The target is an MmcQ/YjbR family DNA-binding protein from Vagococcus.

Target sequence: MQVLINYGQSLPYAKVYHREDWDVYYFDIFGKMFGLLSPLASQDTTLSLKNTPEQNEEWRELYPDDIIPGFHLNKKHWNTIAIANETITEELLCQLIKISYSLVCQNLKKEQKQLIAKVTEDE

Starting minibinder, 91 residues: MTPRERAAAEQSIRTLDMILELAENQPDEVNQNPEVVVQEILRDVRRAVGEDSPLYQRLAREYRRLVRSGITDLREFMTRFRRFAIAVLNE

The two are predicted to dock like this:
Amino acid sequence: MQVLINYGQSLPYAKVYHREDWDVYYFDIFGKMFGLLSPLASQDTTLSLKNTPEQNEEWRELYPDDIIPGFHLNKKHWNTIAIANETITEELLCQLIKISYSLVCQNLKKEQKQLIAKVTEDE
Amino acid sequence: MTPRERAAAEQSIRTLDMILELAENQPDEVNQNPEVVVQEILRDVRRAVGEDSPLYQRLAREYRRLVRSGITDLREFMTRFRRFAIAVLNE
């Protein structure tokens, strides 16, 4: 769980923080949500992430017991992933976090996209 | 109201608040069908407190009333359901 929060925070301009009003960890890029992580200490801990509709369907076919269409969210754009049982590795979850971040970034303002591109080039 | 019922009502209100904020800020990312959204919330309440709970039965009855009223707008449906849930919580 902490690995996922740390990874999300490592992405350019990304912030990950607990929202007390929603009781979730909110993955934030310039005010846009790119992920929701349910509170710690829960056996039902979930991570909701954006992907393409085709990829979301493929992941649900591969992990039918662990991945469902996004709970309360646009079910074409989002999956909700059960993470408490550790069937899905932290490595794969971080890859999915990166994809969600990238997809949400596509809808940012031009100036915001340019800020992210500049940081990525300064490797 | 039992402590479990109170916690379930509070969680339902948190979920409704989340959906209302996301509908305003990222409308393409929320489920626009209010019946699906509220059915999911009711399922969570039922799992937490049981089908025979007065809280669950009252929320389910209000859901059916809103469906019969013909309201299909996500924001209007959610706002009315939220208002009812808060009223129940404050009794």
């Amino acid at each position: 769980m902490q690995v996922l929060i740390n990874y999300g925070q490592s992405l350019p301009y990304a912030k990950v923080y607990h929202r007390e009003d929603w009781d979730v960890y909110y993955f934030d890029i310039f005010g846009k949500m790119f992920g929701l992580l349910s509170p710690l200490a829960s056996q039902d801990t979930t991570l909701s992430l954006k992907n393409t509709p085709e990829q979301n369907e493929e992941w649900r076919e591969l992990y039918p017991d662990d991945i469902i269409p996004g709970f309360h969210l646009n079910k074409k754009h989002w999956n909700t992933i059960a993470i408490a049982n550790e069937t899905i590795t932290e490595e794969l979850l971080c890859q999915l976090i990166k994809i969600s971040y990238s997809l949400v970034c596509q809808n940012l303002k031009k100036e915001q996209k340019q800020l992210i591109a500049k940081v990525t080039e300064d490797e | 109201m039992t402590p479990r019922e109170r916690a379930a009502a509070e969680q339902s209100i948190r979920t409704l608040d989340m959906i209302l904020e996301l509908a305003e800020n990222q409308p393409d990312e929320v489920n626009q069908n209010p019946e699906v959204v509220v059915q999911e919330i009711l399922r969570d309440v039922r799992r937490a407190v049981g089908e025979d709970s007065p809280l669950y039965q009252r929320l389910a009855r209000e859901y059916r009333r809103l469906v019969r009223s013909g309201i299909t707008d996500l924001r209007e449906f959610m706002t009315r359901f939220r208002r009812f849930a808060i009223a129940v919580l404050n009794e």

All structures and outcomes here come from computation rather than measurement, so every statement about binding is a prediction.

## Round 1: Leu22 to arginine

The mutation L22R, in the binder's first helix, makes predicted affinity fall sharply against the starting design. Leu22 rests against the target's Trp22 and Met33. Arginine keeps those contacts and adds a hydrogen bond to target Tyr26, but the binder's loop residues Asp28 and Glu29 lose their hydrogen bonds to target His77.

The likely problem is that a charged group is costly to bury beside hydrophobic side chains, and the new bond does not repay that cost. The starting design remains the template, the best design so far and the basis for the next mutation.

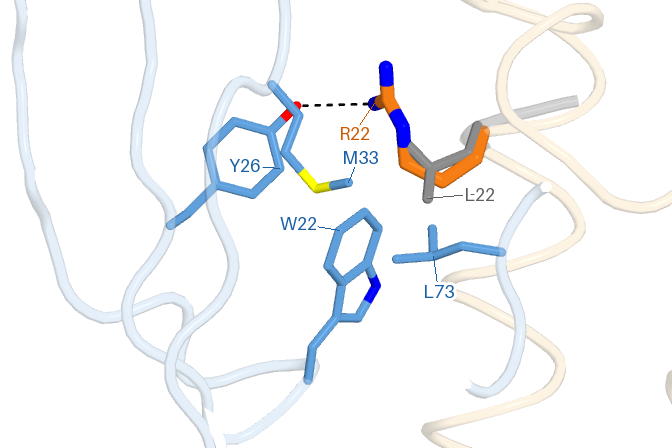
L22R with target Trp22, Tyr26, Met33 and Leu73, showing the old side chain in gray, the new one in orange and the target's residues in blue. Throughout, dashed lines are the polar contacts of just the one model drawn; only those that persist from model to model count as bonds in the text.

## Round 2: Glu40 to leucine

In the binder's second helix, E40L lowers predicted affinity. Glu40 lies against target Phe71 and His72, hydrogen bonds to the backbone and side chain of that histidine, and forms a salt bridge with target Lys75. Leucine still meets Phe71 and His72, but its hydrocarbon side chain can make none of the polar interactions. Their loss probably explains the fall, and the template keeps its glutamate.

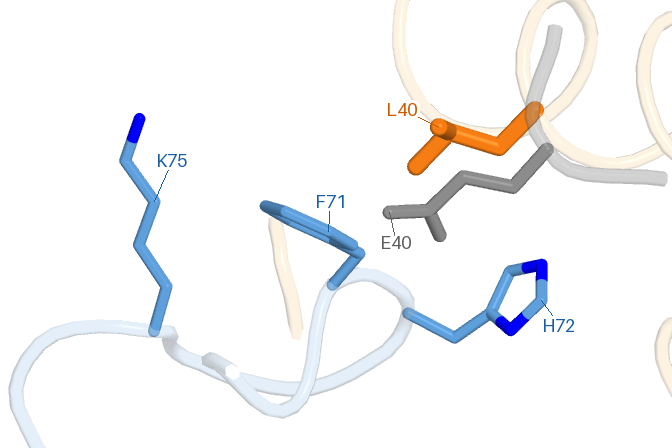
E40L beside target Phe71, His72 and Lys75.

## Round 3: Arg43 to glutamate

Predicted affinity rises with R43E, a charge reversal in the second helix. Neither arginine nor glutamate has a lasting contact with the target here. Nearby, binder Asp44 gains a hydrogen bond to target His72, while binder Glu40 loses its bond to that residue's backbone.

This exchange does not clearly explain the gain, which might reflect longer-range electrostatics or a small adjustment of the helix. R43E becomes part of the template.

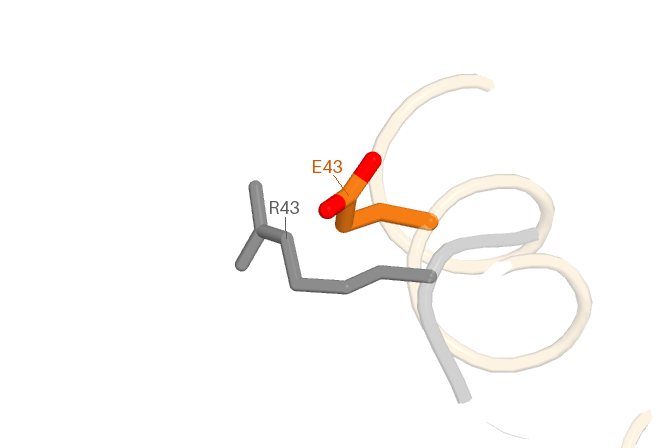
R43E, with no target residue close enough to be drawn.

## Round 4: Thr15 to serine

T15S trims a methyl group from the first helix, and predicted affinity falls. Thr15 sits against target His72, whereas serine only grazes it. Elsewhere, binder Asp44 loses its hydrogen bond to His72, binder Asn31 and Glu40 gain bonds to the histidine's backbone, and binder Met18 reaches target Leu36.

Since serine retains a hydroxyl, the result suggests that threonine's extra bulk is what matters against the histidine. Thr15 stays.

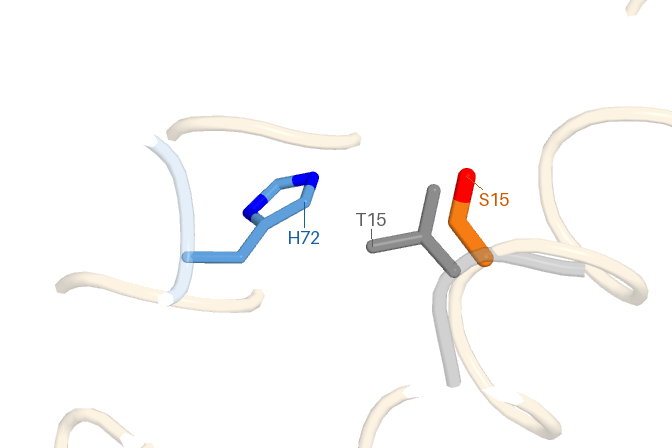
T15S next to target His72.

## Round 5: Asp17 to asparagine

With D17N in the first helix, predicted affinity is about the same. Both side chains merely brush target Trp22, so the charge seems to matter little. Around the binder's loop, contacts are traded: Gln26 gains a hydrogen bond to target Tyr26 and Asn31 engages target His72 and Leu73, while some contacts with target Lys32, Met33 and His77 disappear. The mutation is not carried forward.

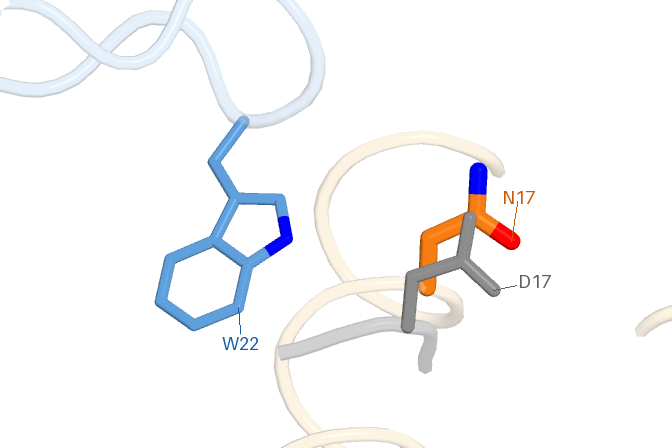
D17N alongside target Trp22.

## Round 6: Ile19 to methionine

A large fall in predicted affinity follows I19M, also in the first helix. In this template Ile19 makes only glancing contact with target His72, and methionine settles against it more fully. Binder Asp44 loses its hydrogen bond to His72, while binder Glu40 regains its bond to the histidine's backbone.

These contacts do not account for so large a loss. Perhaps the branched isoleucine supports the binder's own fold better than flexible methionine does. The template retains Ile19.

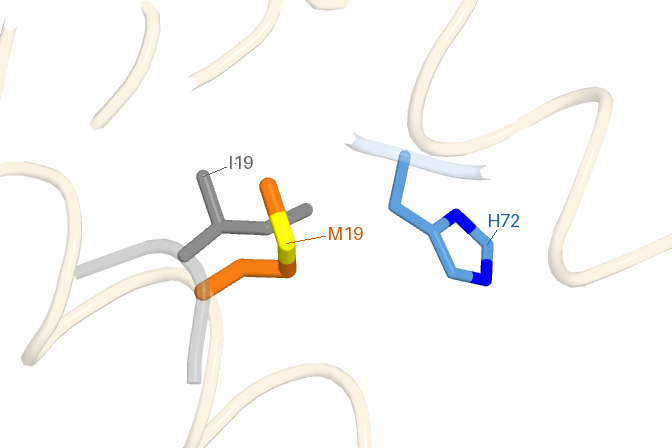
I19M shown with target His72.

## Round 7: Glu21 to methionine

E21M, in the first helix, sends predicted affinity steeply down. Glu21 forms a salt bridge with target Arg19 and leans on target Trp22, although it also lies near the like charge of target Asp21. Methionine removes that repulsion and contacts target Trp22 and Tyr26, but gives up the salt bridge. Among other shifts, binder Leu22 loses contact with Trp22.

The pairing with Arg19 appears to be worth more than the added aromatic contact and the relief from Asp21. Glu21 is kept.

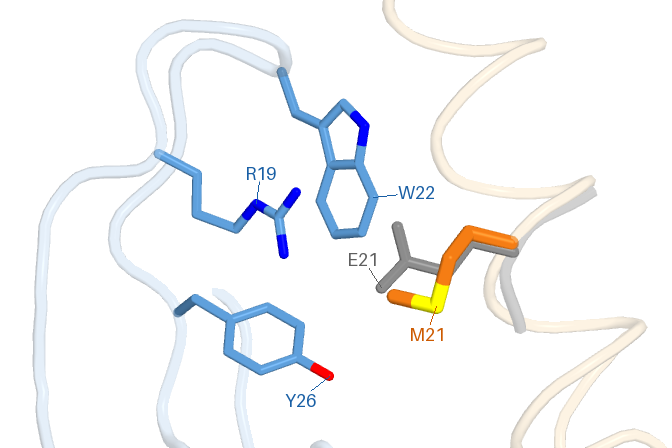
E21M among target Arg19, Trp22 and Tyr26.

## Round 8: Asp44 to serine

D44S, in the second helix, raises predicted affinity. The binder's Asp44 touches target Phe71 and hydrogen bonds to target His72, while the smaller, neutral serine hardly reaches Phe71 and loses the bond.

The benefit may therefore arise elsewhere. Binder Met18 now meets target Leu36, binder Gln26 hydrogen bonds to target Tyr26, and binder Asn31 pairs its backbone with that of His72, at the expense of some contacts with target Lys32, Met33 and His77. A similar rearrangement brings no gain in round 5, however, so it is at best a partial explanation. D44S joins R43E in the template.

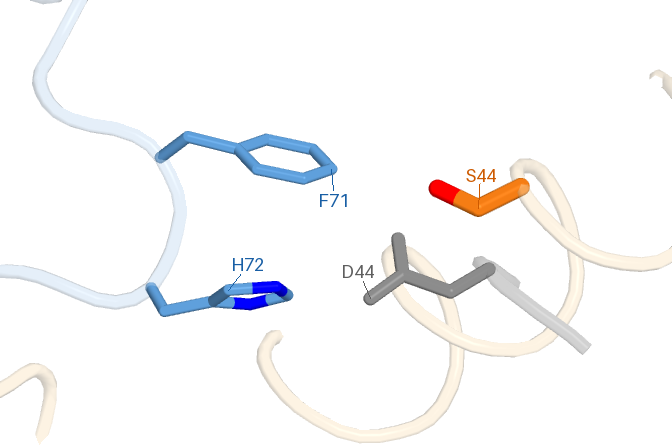
D44S near target Phe71 and His72.

## Round 9: Asp17 to asparagine on the new template

D17N is tried again, now alongside Ser44, and predicted affinity holds roughly steady. Aspartate skims target Trp22, and asparagine skims both Trp22 and target Asp21, with no changes elsewhere. A matching result on two templates supports the idea that this position is peripheral. Asp17 remains.

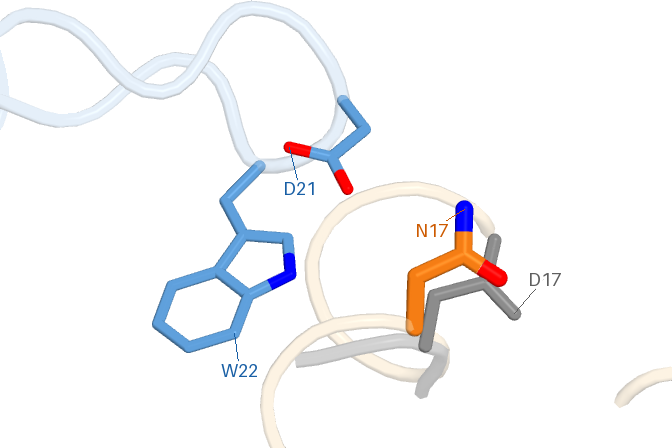
D17N with target Asp21 and Trp22.

## Round 10: Leu16 to isoleucine

The first-helix mutation L16I leaves predicted affinity essentially unchanged. Neither residue makes a persistent contact with the target. The two are equally sized hydrophobic side chains that differ in branching, a difference the binder seems to tolerate here. The template keeps Leu16.

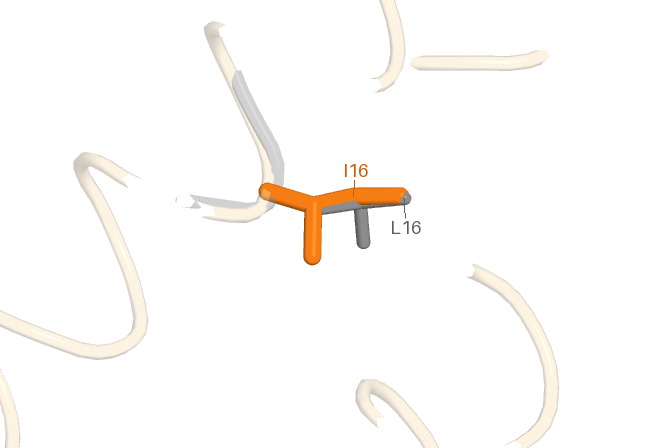
L16I, with no target residue near enough to show.

## Round 11: Asn31 to proline

Predicted affinity stays about level with N31P, in the loop between the first two helices. Asn31 makes a backbone hydrogen bond with target His72 and rests on target Leu73. Proline, which has no backbone amide hydrogen, loses the bond but lies against both residues.

The loop also recovers contacts with target Lys32, Met33 and His77, while the binder gives up those with target Leu36 and Tyr26. Gains and losses plausibly cancel, and Asn31 stays in the template.

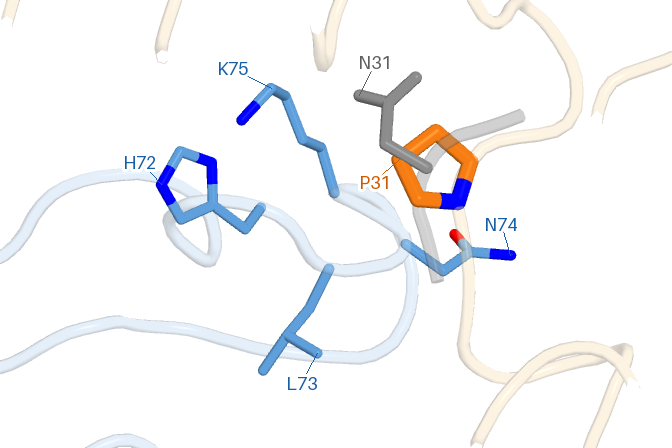
N31P beside target His72, Leu73, Asn74 and Lys75.

## Round 12: Val37 to histidine

V37H puts a ring on the second helix, and predicted affinity rises. Valine scarcely reaches target His72, whereas histidine both presses against it and hydrogen bonds to it. Binder Asn31 adds a hydrogen bond to the backbone of target Leu73, though binder Met18 leaves target Leu36.

Histidine probably suits this spot because it combines the reach to close a gap with ring nitrogens that can bond to a polar partner. The template now carries R43E, D44S and V37H.

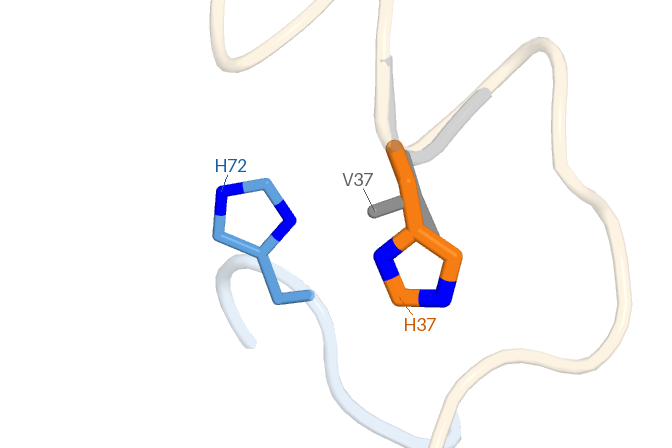
V37H next to target His72.

## Round 13: His37 to aspartate

At the same position, H37D brings predicted affinity down. Aspartate loses histidine's hydrogen bond and close fit with target His72, leaving only a faint contact. Binder Asn31 also loses its backbone bond to His72 and its packing against target Leu73.

Polarity alone is apparently not enough, since aspartate, like valine, seems too short to engage the target here. His37 is retained.

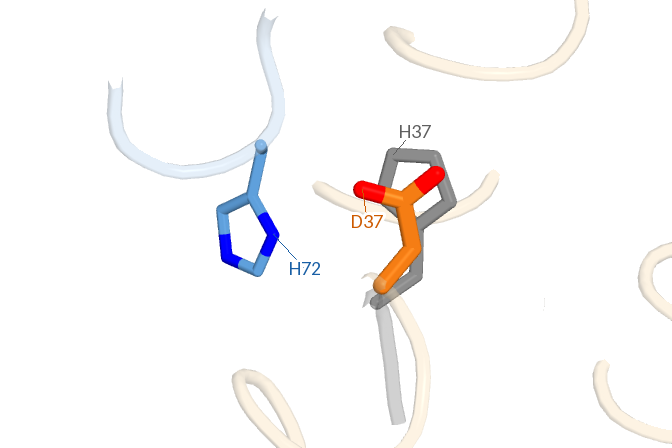
H37D shown with target His72.

## Round 14: Glu40 to isoleucine

Predicted affinity drops sharply with E40I in the second helix. In the current template, Glu40 contacts target Phe71, bonds to the backbone of target His72 and pairs with target Lys75. Isoleucine replaces all of this with nonpolar contact to His72.

Binder Ile41 also loses contact with His72, and binder Asn31 its bond to target Leu73. New contacts from binder Met18 and Glu21 evidently do not compensate. As with leucine, the missing carboxylate is the likely cause, and the template is unchanged.

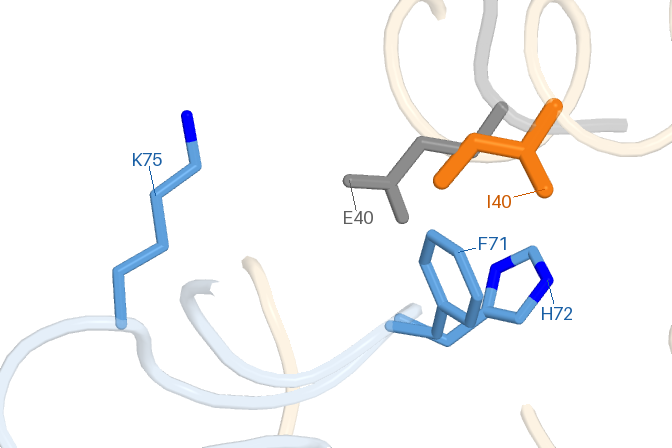
E40I among target Phe71, His72 and Lys75.

## Round 15: Glu40 to methionine

E40M places a long, flexible side chain at the same site, and predicted affinity falls far below the template's. Methionine lies against target His72 but loses glutamate's hydrogen bond, its contact with target Phe71 and its salt bridge to target Lys75. Binder Asn31 and Ile41 lose target contacts too.

Three differently shaped hydrophobic residues have now fared worse than glutamate, which points to a need for its charge and hydrogen bonding. Glu40 stays.

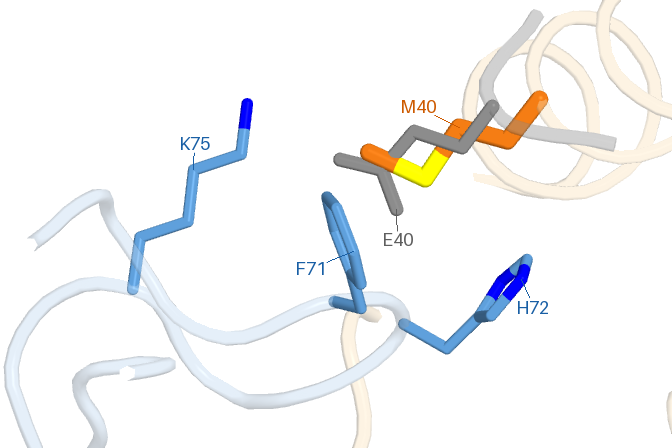
E40M beside target Phe71, His72 and Lys75.

## Round 16: Val30 to tyrosine

The loop mutation V30Y causes a steep fall in predicted affinity. Val30 lightly touches target His72, Leu73 and Asn74, while tyrosine presses against target Met33 and Leu73. The first helix's contacts change as well: binder Leu22 leaves Met33 and meets target Tyr26, binder Arg14 leaves target Asp21, and binder Met18 picks up target Val24 and Leu36.

One reading is that the bulky ring competes with Leu22 for Met33 and pushes the helix into a poorer fit. The template keeps Val30.

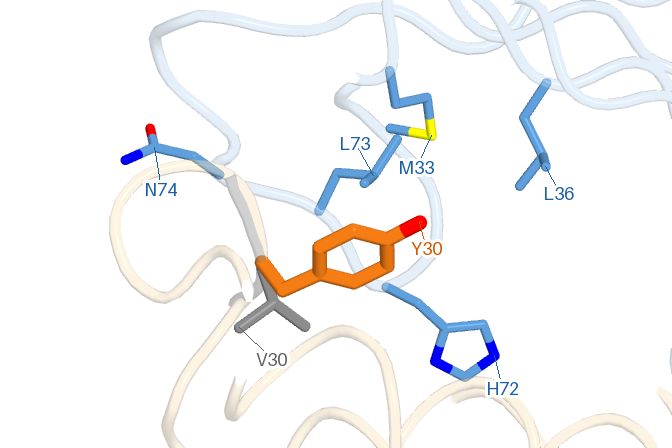
V30Y with target Met33, Leu36, His72, Leu73 and Asn74.

## Round 17: Asp28 to isoleucine

D28I, also in the loop, makes little difference to predicted affinity. Asp28 hydrogen bonds to target Asn74 through its own backbone, and isoleucine does the same. That probably explains why such a large change in side-chain chemistry is tolerated. The mutation is not adopted.

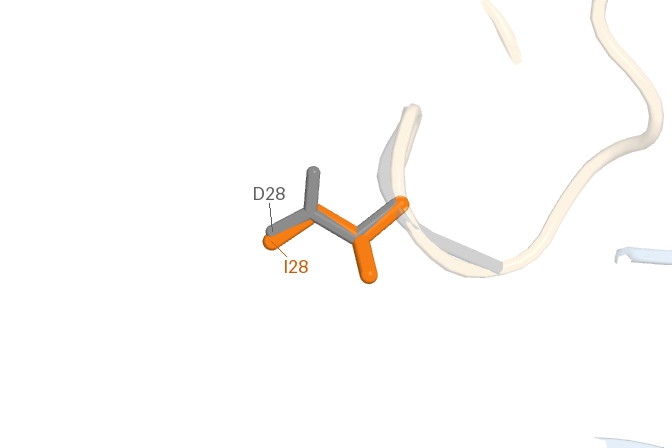
D28I, with no target residue within drawing range.

## The best design

The best design is the template from round 12, which carries V37H, R43E and D44S. Its predicted affinity is far higher than that of the starting design, and its interface is modelled with confidence.

Final sequence: MTPRERAAAEQSIRTLDMILELAENQPDEVNQNPEVHVQEILESVRRAVGEDSPLYQRLAREYRRLVRSGITDLREFMTRFRRFAIAVLNE

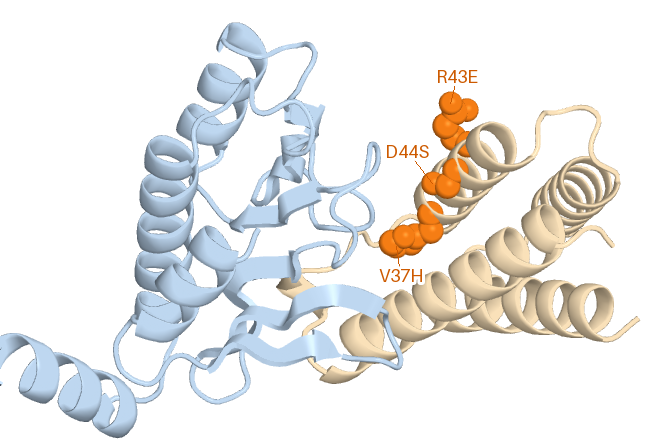
The whole final complex, with the target in pale blue, the binder in pale orange and the side chains changed by V37H, R43E and D44S as orange spheres.

## What this target wants from a binder

The predictions favor a binder that surrounds target His72. The binder's Thr15, Ile19, His37 and Ile41 lie against it, while Asn31 and Glu40 bond to its backbone. Position 37 appears to need both reach and hydrogen bonding, and positions 15 and 19 do better with their branched side chains than with serine and methionine, respectively.

On the first helix, binder Arg14, Met18 and Leu22 cover target Trp22, with Leu22 also meeting target Met33. Position 22 favors hydrophobic leucine over arginine. Glutamate is preferred at binder positions 21 and 40, opposite target Arg19 and Lys75. The final model also pairs binder Glu29 with target Lys50 and binder Arg47 with target Asp44, and bonds binder Gln26 to target Tyr26 and Met33, though no mutation tests these positions.

At the margins, the predictions favor glutamate at binder position 43 and serine at 44, for reasons the contacts leave unclear, and tolerate the changes tried at 16, 17, 28 and 31. They argue against replacing Glu21 or Glu40 with hydrophobic residues, shortening the side chains at 15 or 37, and crowding position 30 with a large ring.